Mutations in a minibinder against a Rhodotorula SCP2 domain-containing protein

The target was an SCP2 domain-containing protein from Rhodotorula.

Target sequence: MSIAVSEIPSTKLFDLIKEGLEGMSDKEKKDNIKKVNGIFEMNVKSGSNEATYTIDLKKEGKVYKGSAKPKADVTISLQDDVFQQLADGKINGQKAFMSGKLKVRGNIMLATKLDTVLKGAQKKANL

Starting binder sequence: NFEDLSKDEVFENLRYFLAFLVALEILAEGRRNGLSDKEVMELYERTARKLAKSDVTREAFRRAKRIILSFIEKGEYSKVDPNQ

Predicted starting complex, target first:
């Protein structure tokens, strides 16, 4: 079931990540939680529209629309156009960061552990 | 437009973005600990070697290295520090 917001096109990326994570077994989800033990909250804005998503790799091993519960370990805020361009490979993170359209807070080194989970999600989404 | 890309390409681009975030944190950590630019780059290289287990991840950290060098040269990384 889609968690995207049509007014914010980059939120379709969360459907893709969710597809990969839901394709995992309960054991794989528990392994992800053990490896990461962290919650990422992402906020995406497009004009007056805004959406928040949580990648919970601490309790449930799921992606859902909404703010983190419990509080996120990493918070990432970005404009929709920037997130689309990052996913499209047309803009690097430096330009996004220097323009003020990308903001990050928290325990950012957890991103190293999220990479392993995204690699696994990539495999599952291709099935 | 990312919707025209394959799922593999989109995931690879997202993983490139994650490597960039890691690079920013290493830079911020180096600043918090008073590391020289050389020491920051050595820390980055060690971290990248430990984490880059695939061709995609190795390329991601290679691209992020160029970004770190640019930030060091221009001094433009203070907004990444989670304790700002």
């Amino acid at each position: 079931m889609s968690i995207a917001v049509s007014e914010i096109p980059s939120t379709k990326l969360f459907d893709l990540i969710k597809e990969g994570l839901e394709g995992m077994s309960d054991k794989e989800k528990k392994d992800n939680i053990k490896k990461v033990n962290g919650i990422f909250e992402m906020n995406v804005k497009s004009g007056s529209n805004e959406a928040t998503y949580t990648i919970d790799l601490k309790k449930e091993g799921k992606v859902y629309k909404g703010s983190a519960k419990p509080k996120a370990d990493v918070t990432i805020s970005l404009q929709d156009d920037v997130f689309q361009q990052l996913a499209d490979g047309k803009i690097n993170g430096q330009k996004a960061f220097m323009s003020g359209k990308l903001k990050v807070r928290g325990n950012i080194m957890l991103a190293t552990k999220l990479d392993t989970v995204l690699k696994g999600a990539q495999k599952k989404a291709n099935l | 437009n990312f919707e025209d890309l394959s799922k593999d390409e989109v995931f690879e681009n997202l993983r490139y973005f994650l490597a960039f975030l890691v690079a920013l944190e290493i830079l911020a950590e180096g600043r918090r600990n008073g590391l020289s630019d050389k020491e920051v780059m050595e820390l980055y290289e060690r971290t990248a070697r430990k984490l880059a287990k695939s061709d995609v991840t190795r390329e991601a950290f290679r691209r992020a290295k160029r970004i770190i060098l640019s930030f060091i040269e221009k001094g433009e990384y203070s907004k990444v520090d989670p304790n700002q």

All structures and outcomes were computed predictions, with no confirmation by experiment.

Ile26Val, in the binder's helix 1, left predicted binding about the same. Ile26 had only grazed target Met109, and the shorter valine made no lasting contact, so there was probably little to lose. The starting binder remained the parent sequence.

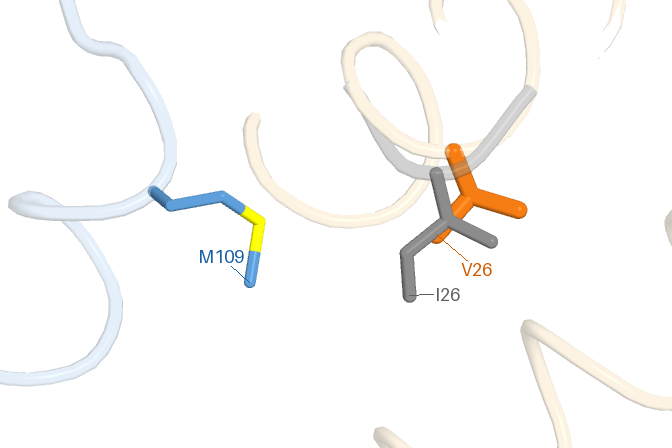
Ile26Val near target Met109, with the old side chain in gray, the new one in orange and the target's residues in blue. Throughout, dashed lines are the polar contacts of just the one model drawn; the description keeps to bonds found in a majority of the models.

Phe17Gln/Leu21Ile was expected to bind about as well as the parent sequence and was not kept. In helix 1, Gln17 retained the ring's contact with target Leu86, gave up Leu102, and hydrogen bonded to the backbone of Ile91 and Gly93. Ile21 settled against target Gly93, Phe97 and Leu102, whereas leucine had made only glancing contacts. The gains and losses may have cancelled.

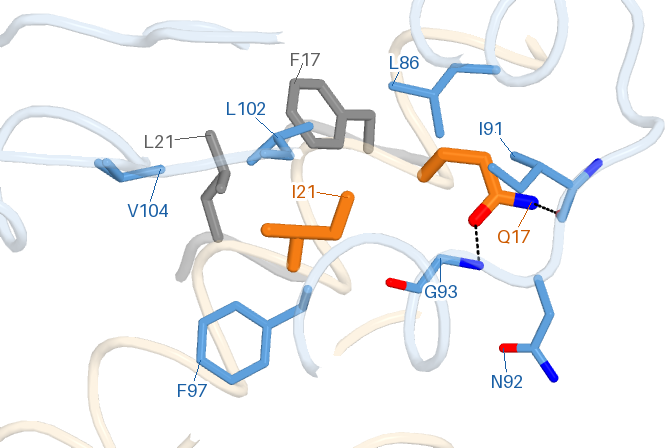
Phe17Gln/Leu21Ile with target Leu86, Ile91, Gly93, Phe97 and Leu102.

Phe17Val also made no real difference to expected binding. Valine lay against target Leu86 and Gly93 but fell short of Leu102. Binder Leu21 now reached target Leu102 and Val104, perhaps making up for the missing ring. Phe17 was retained.

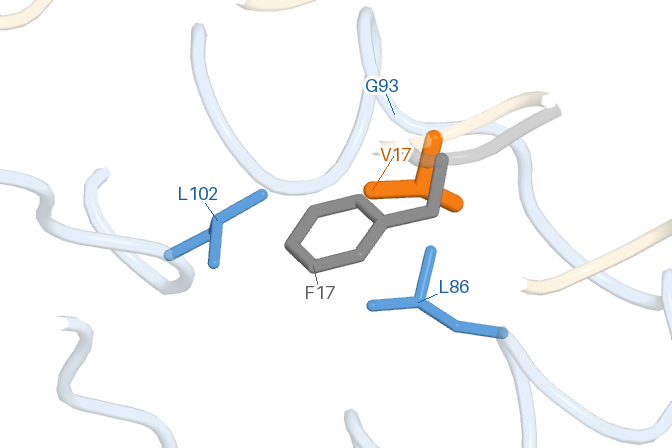
Phe17Val with target Leu86, Gly93 and Leu102.

Asn1Gly, at the tip of the binder's opening loop, was predicted to be neutral and was set aside. A backbone hydrogen bond to target Asp88 faded to a faint contact, suggesting that this terminal bond contributed little.

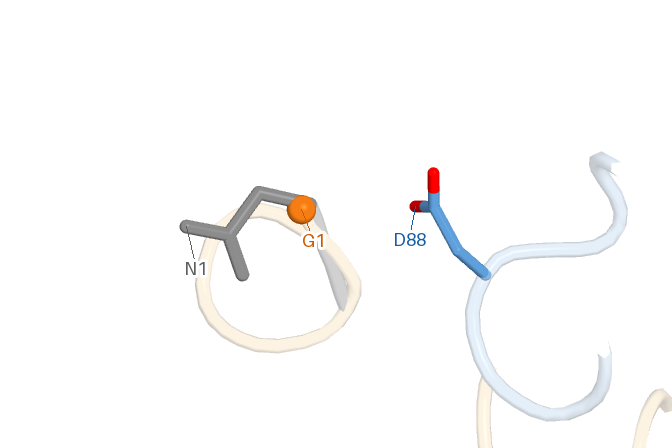
Asn1Gly beside target Asp88.

With Val10Phe in helix 1, expected binding was essentially unchanged. Valine had rested on target Leu16, and the ring extended to Leu13, Ile17 and Ala87 as well. Binder Phe2 and Leu5 lost their packing against target Asp88, which may have offset the added hydrophobic contact. Val10 stayed.

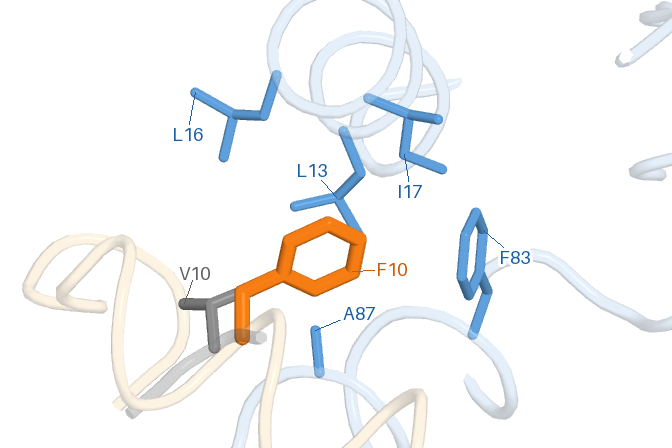
Val10Phe with target Leu13, Leu16, Ile17 and Ala87.

The Ile67Thr design was expected to be a stronger binder. In helix 3, isoleucine had lain against target Asn92 and Gln94, while threonine touched only Gln94. Elsewhere, binder Ile26 closed onto target Met109. A smaller, polar side chain may suit the amides of Asn92 and Gln94 better, although the contacts gave no clear explanation. This design became the parent sequence.

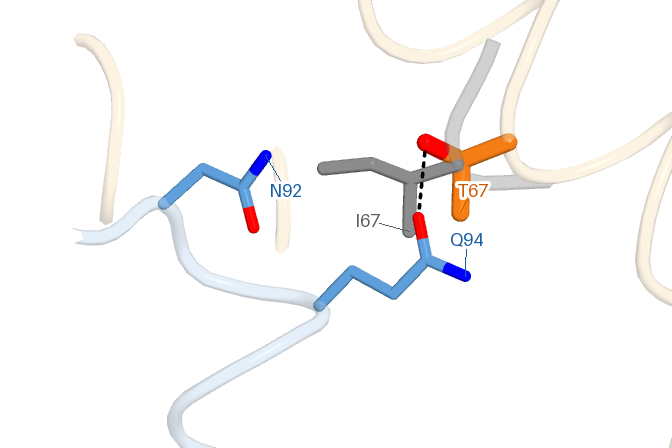
Ile67Thr with target Asn92 and Gln94.

Phe2Tyr/Glu25Ser gave a weaker predicted binder and was dropped. In the opening loop, Tyr2 kept target Leu13, Gln84, Ala87 and Asp88 and made a backbone hydrogen bond to Asp88, but lost Pro9, Ser10 and Lys12. Ser25, in helix 1, met target Ile108 and Met109 just as glutamate had. The added hydroxyl at position 2 may have fitted poorly, but this design alone could not separate the mutations.

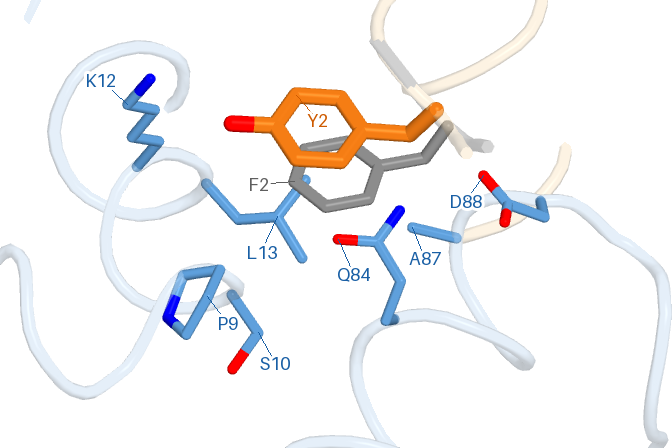
Phe2Tyr with target Pro9, Ser10, Lys12, Leu13, Gln84, Ala87 and Asp88.

Asn13Gln/Asp81Glu was likewise expected to be a weaker binder and was not adopted. Asn13, in helix 1, had hydrogen bonded to the backbone of target Ala87, and the longer glutamine touched that residue without forming the bond. Binder loop position 81 lost only a slight contact with target Phe97. The missing hydrogen bond seemed the likelier cause, though neither mutation was tested alone.

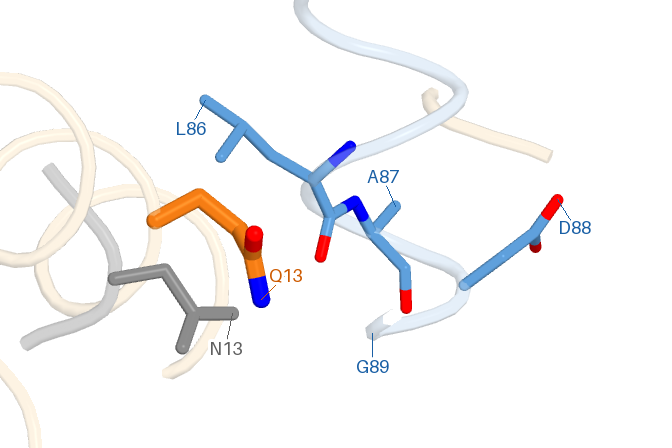
Asn13Gln with target Leu86, Ala87, Asp88 and Gly89.

Phe11Val, in helix 1, came out level with the parent sequence in predicted binding. Valine held on to target Leu118 and Gln122 but lost Leu16, Ile17, Ala121 and Ala125, and binder Lys7 and Asp8 lost hydrogen bonds. The contacts did not explain why this was tolerated. Phe11 was kept.

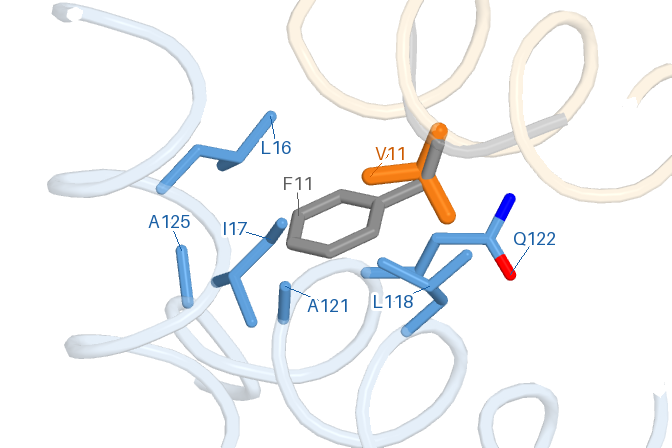
Phe11Val with target Leu16, Ile17, Leu118, Ala121, Gln122 and Ala125.

No appreciable change in binding was expected from the loop mutations Glu3Gln/Glu76Gln, and neither was carried forward. Removing the charge at position 3 broke a salt bridge to target Lys12, while position 76 still only brushed target Met98. Salt bridges on flexible loops often add little, which may have applied here.

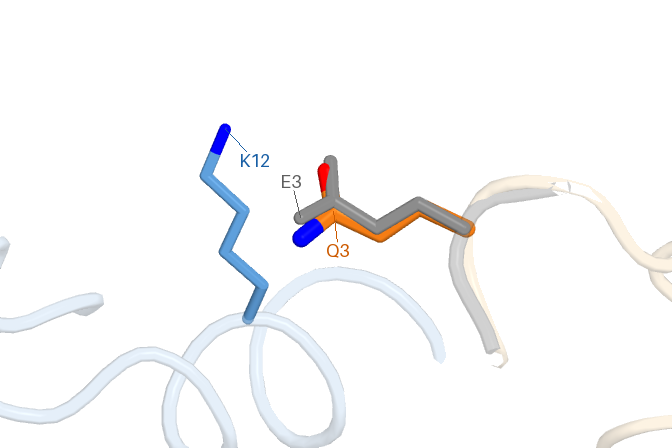
Glu3Gln beside target Lys12.

Arg15Asp/Gln84Asn was expected to bind more weakly and was discarded. Arg15, in helix 1, had formed a salt bridge with target Asp115 and lain along Leu118 and Lys119. Aspartate paired with Lys119 instead but put a negative charge beside Asp115. At the binder's C-terminus, position 84 lost a backbone hydrogen bond to target Arg105. Repulsion and lost packing at position 15 were plausible causes, but the terminal mutation could have contributed.

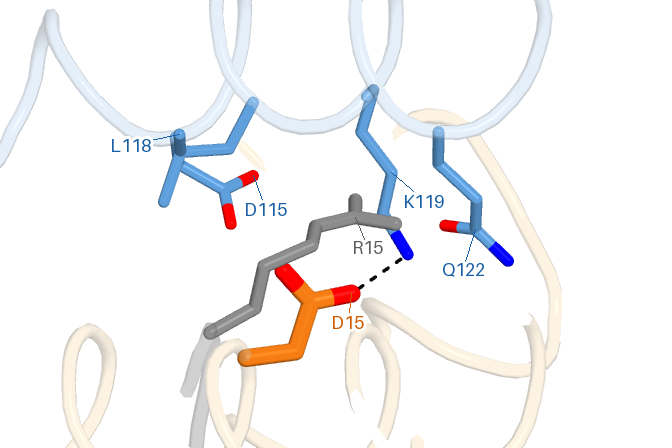
Arg15Asp with target Asp115, Leu118, Lys119 and Gln122.

Glu25Ser alone left expected binding where it was, so the parent sequence stood. Both side chains lay against target Ile108 and Met109, which offer no partner for a charge. This pointed to Phe2Tyr as the likely liability in the earlier pair.

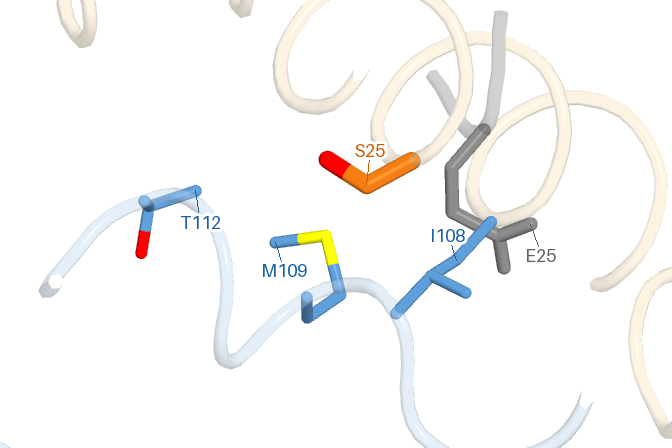
Glu25Ser with target Ile108, Met109 and Thr112.

Glu25Ser/Ala60Leu was expected to be a much stronger binder. Ser25 again preserved the contacts with target Ile108 and Met109. In helix 3, Ala60 had made no stable contact, whereas leucine reached target Thr112 and Asp115. Since Glu25Ser alone had been neutral, the gain most likely came from leucine filling unused space at the interface, though it was only tested alongside serine. Both mutations joined Ile67Thr in the parent sequence.

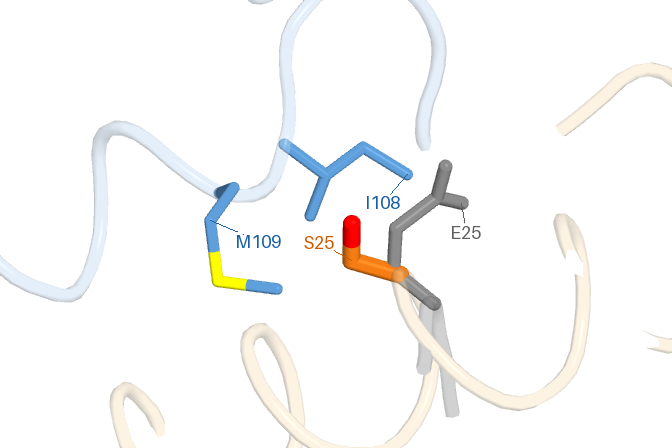
Glu25Ser with target Ile108 and Met109.

Phe71Leu, in helix 3, produced a far weaker predicted binder and was rejected. The ring had spanned target Gln94, Phe97 and Met98, but leucine reached only Gln94. Aromatic rings pack well against methionine and other rings, and a smaller hydrophobic side chain was apparently no substitute.

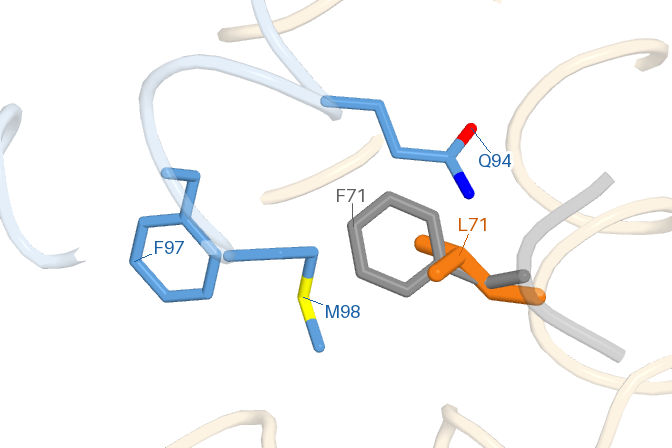
Phe71Leu with target Gln94, Phe97 and Met98.

For Asn13Arg/Ser25Glu, much weaker binding was expected. Arg13 exchanged the hydrogen bond to the backbone of target Ala87 for a salt bridge with Asp88, while the restored Glu25 kept target Ile108 and Met109. The binder shifted on the target, and its Phe2 moved off target Lys12, Leu13 and Asp88 onto Pro9 and Phe83. These disturbances may have outweighed the new charge pair. Neither mutation was kept.

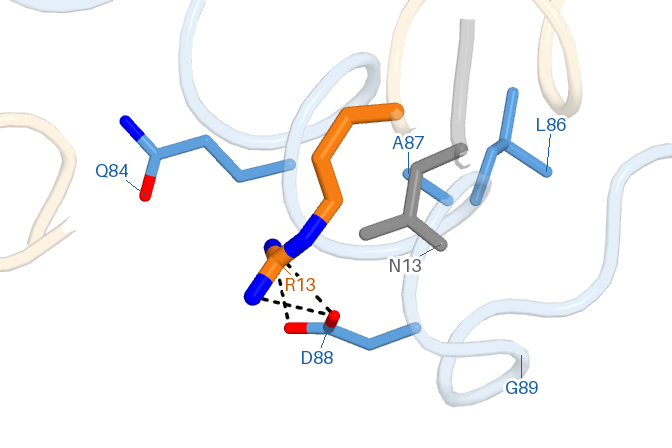
Asn13Arg with target Gln84, Leu86, Ala87, Asp88 and Gly89.

Lys7Phe, early in helix 1, was expected to be a far weaker binder. The ring still lay on target Leu16 and Ala125, but could form neither lysine's salt bridge to Glu19 nor its hydrogen bond to the Ala125 backbone. The charged tip therefore seemed important, and Lys7 stayed.

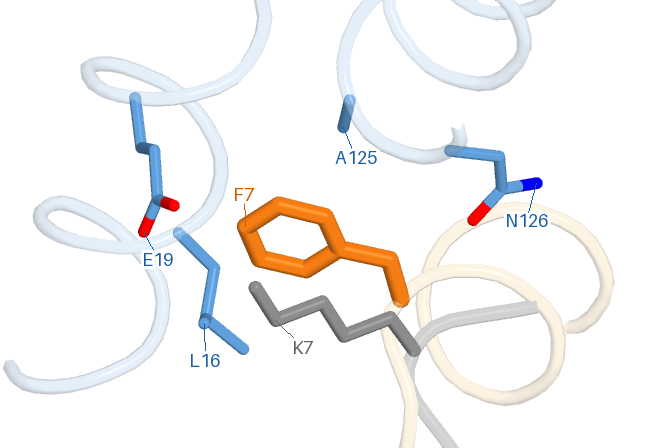
Lys7Phe with target Leu16, Glu19, Ala125 and Asn126.

Phe20Lys, also in helix 1, sharply weakened predicted binding and was dropped. Phenylalanine had nestled against target Gly93, Gln94, Phe97 and Leu102. Lysine instead touched target Asn92 and hydrogen bonded to the Ile91 backbone, probably a poor return for leaving a largely hydrophobic patch.

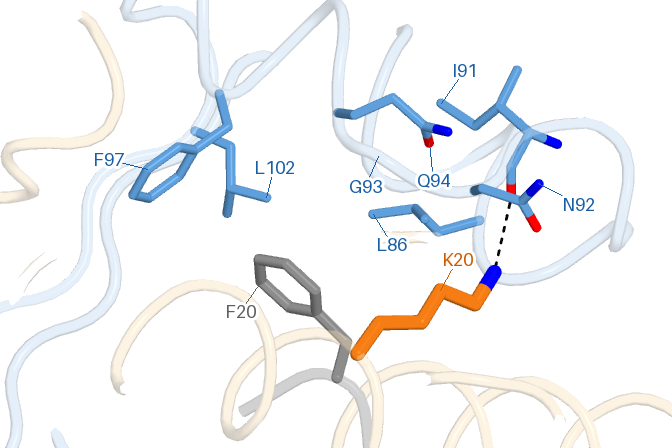
Phe20Lys with target Ile91, Asn92, Gly93, Gln94, Phe97 and Leu102.

Asn13Arg by itself was expected to be a much weaker binder and was not kept. The salt bridge to target Asp88 again replaced the bond to the Ala87 backbone, and binder Phe2 again lost target Lys12 and Leu13. Arginine was thus enough for a large predicted loss without Ser25Glu. Together with the glutamine design, this suggested that the short asparagine was well placed to reach the target backbone.

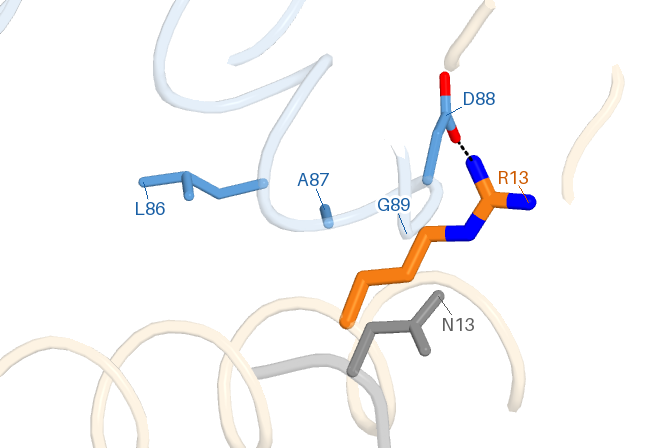
Asn13Arg with target Leu86, Ala87, Asp88 and Gly89.

The best design overall carried Glu25Ser/Ala60Leu/Ile67Thr and was expected to be a much stronger binder than the starting sequence, with a confidently predicted interface.

Final binder sequence: NFEDLSKDEVFENLRYFLAFLVALSILAEGRRNGLSDKEVMELYERTARKLAKSDVTRELFRRAKRTILSFIEKGEYSKVDPNQ

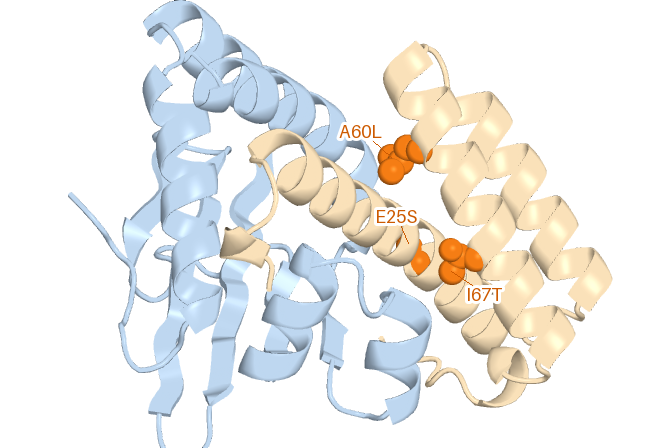
The final complex, with the target in pale blue, the binder in pale orange and the side chains of Glu25Ser/Ala60Leu/Ile67Thr as orange spheres.

Against this target, the predictions favored a hydrophobic face on helix 1, supported by helix 3. They preferred aromatic rings at binder positions 20 and 71 around target Phe97, leucine at 60 to reach target Thr112 and Asp115, and the small, polar threonine at 67. The favored polar anchors were Lys7, for target Glu19 and the Ala125 backbone, and Asn13, for the target Ala87 backbone. Paired mutations gave less direct support for phenylalanine at binder position 2 and for arginine at 15, opposite target Asp115.

Binder positions 1, 3, 10, 11, 17, 21, 25, 26 and 76 tolerated the substitutions tried. The predictions argued against putting a charge into the patch around position 20, replacing the ring at 71, removing the charge at 7, lengthening the side chain at 13 and, more tentatively, placing an acid at 15.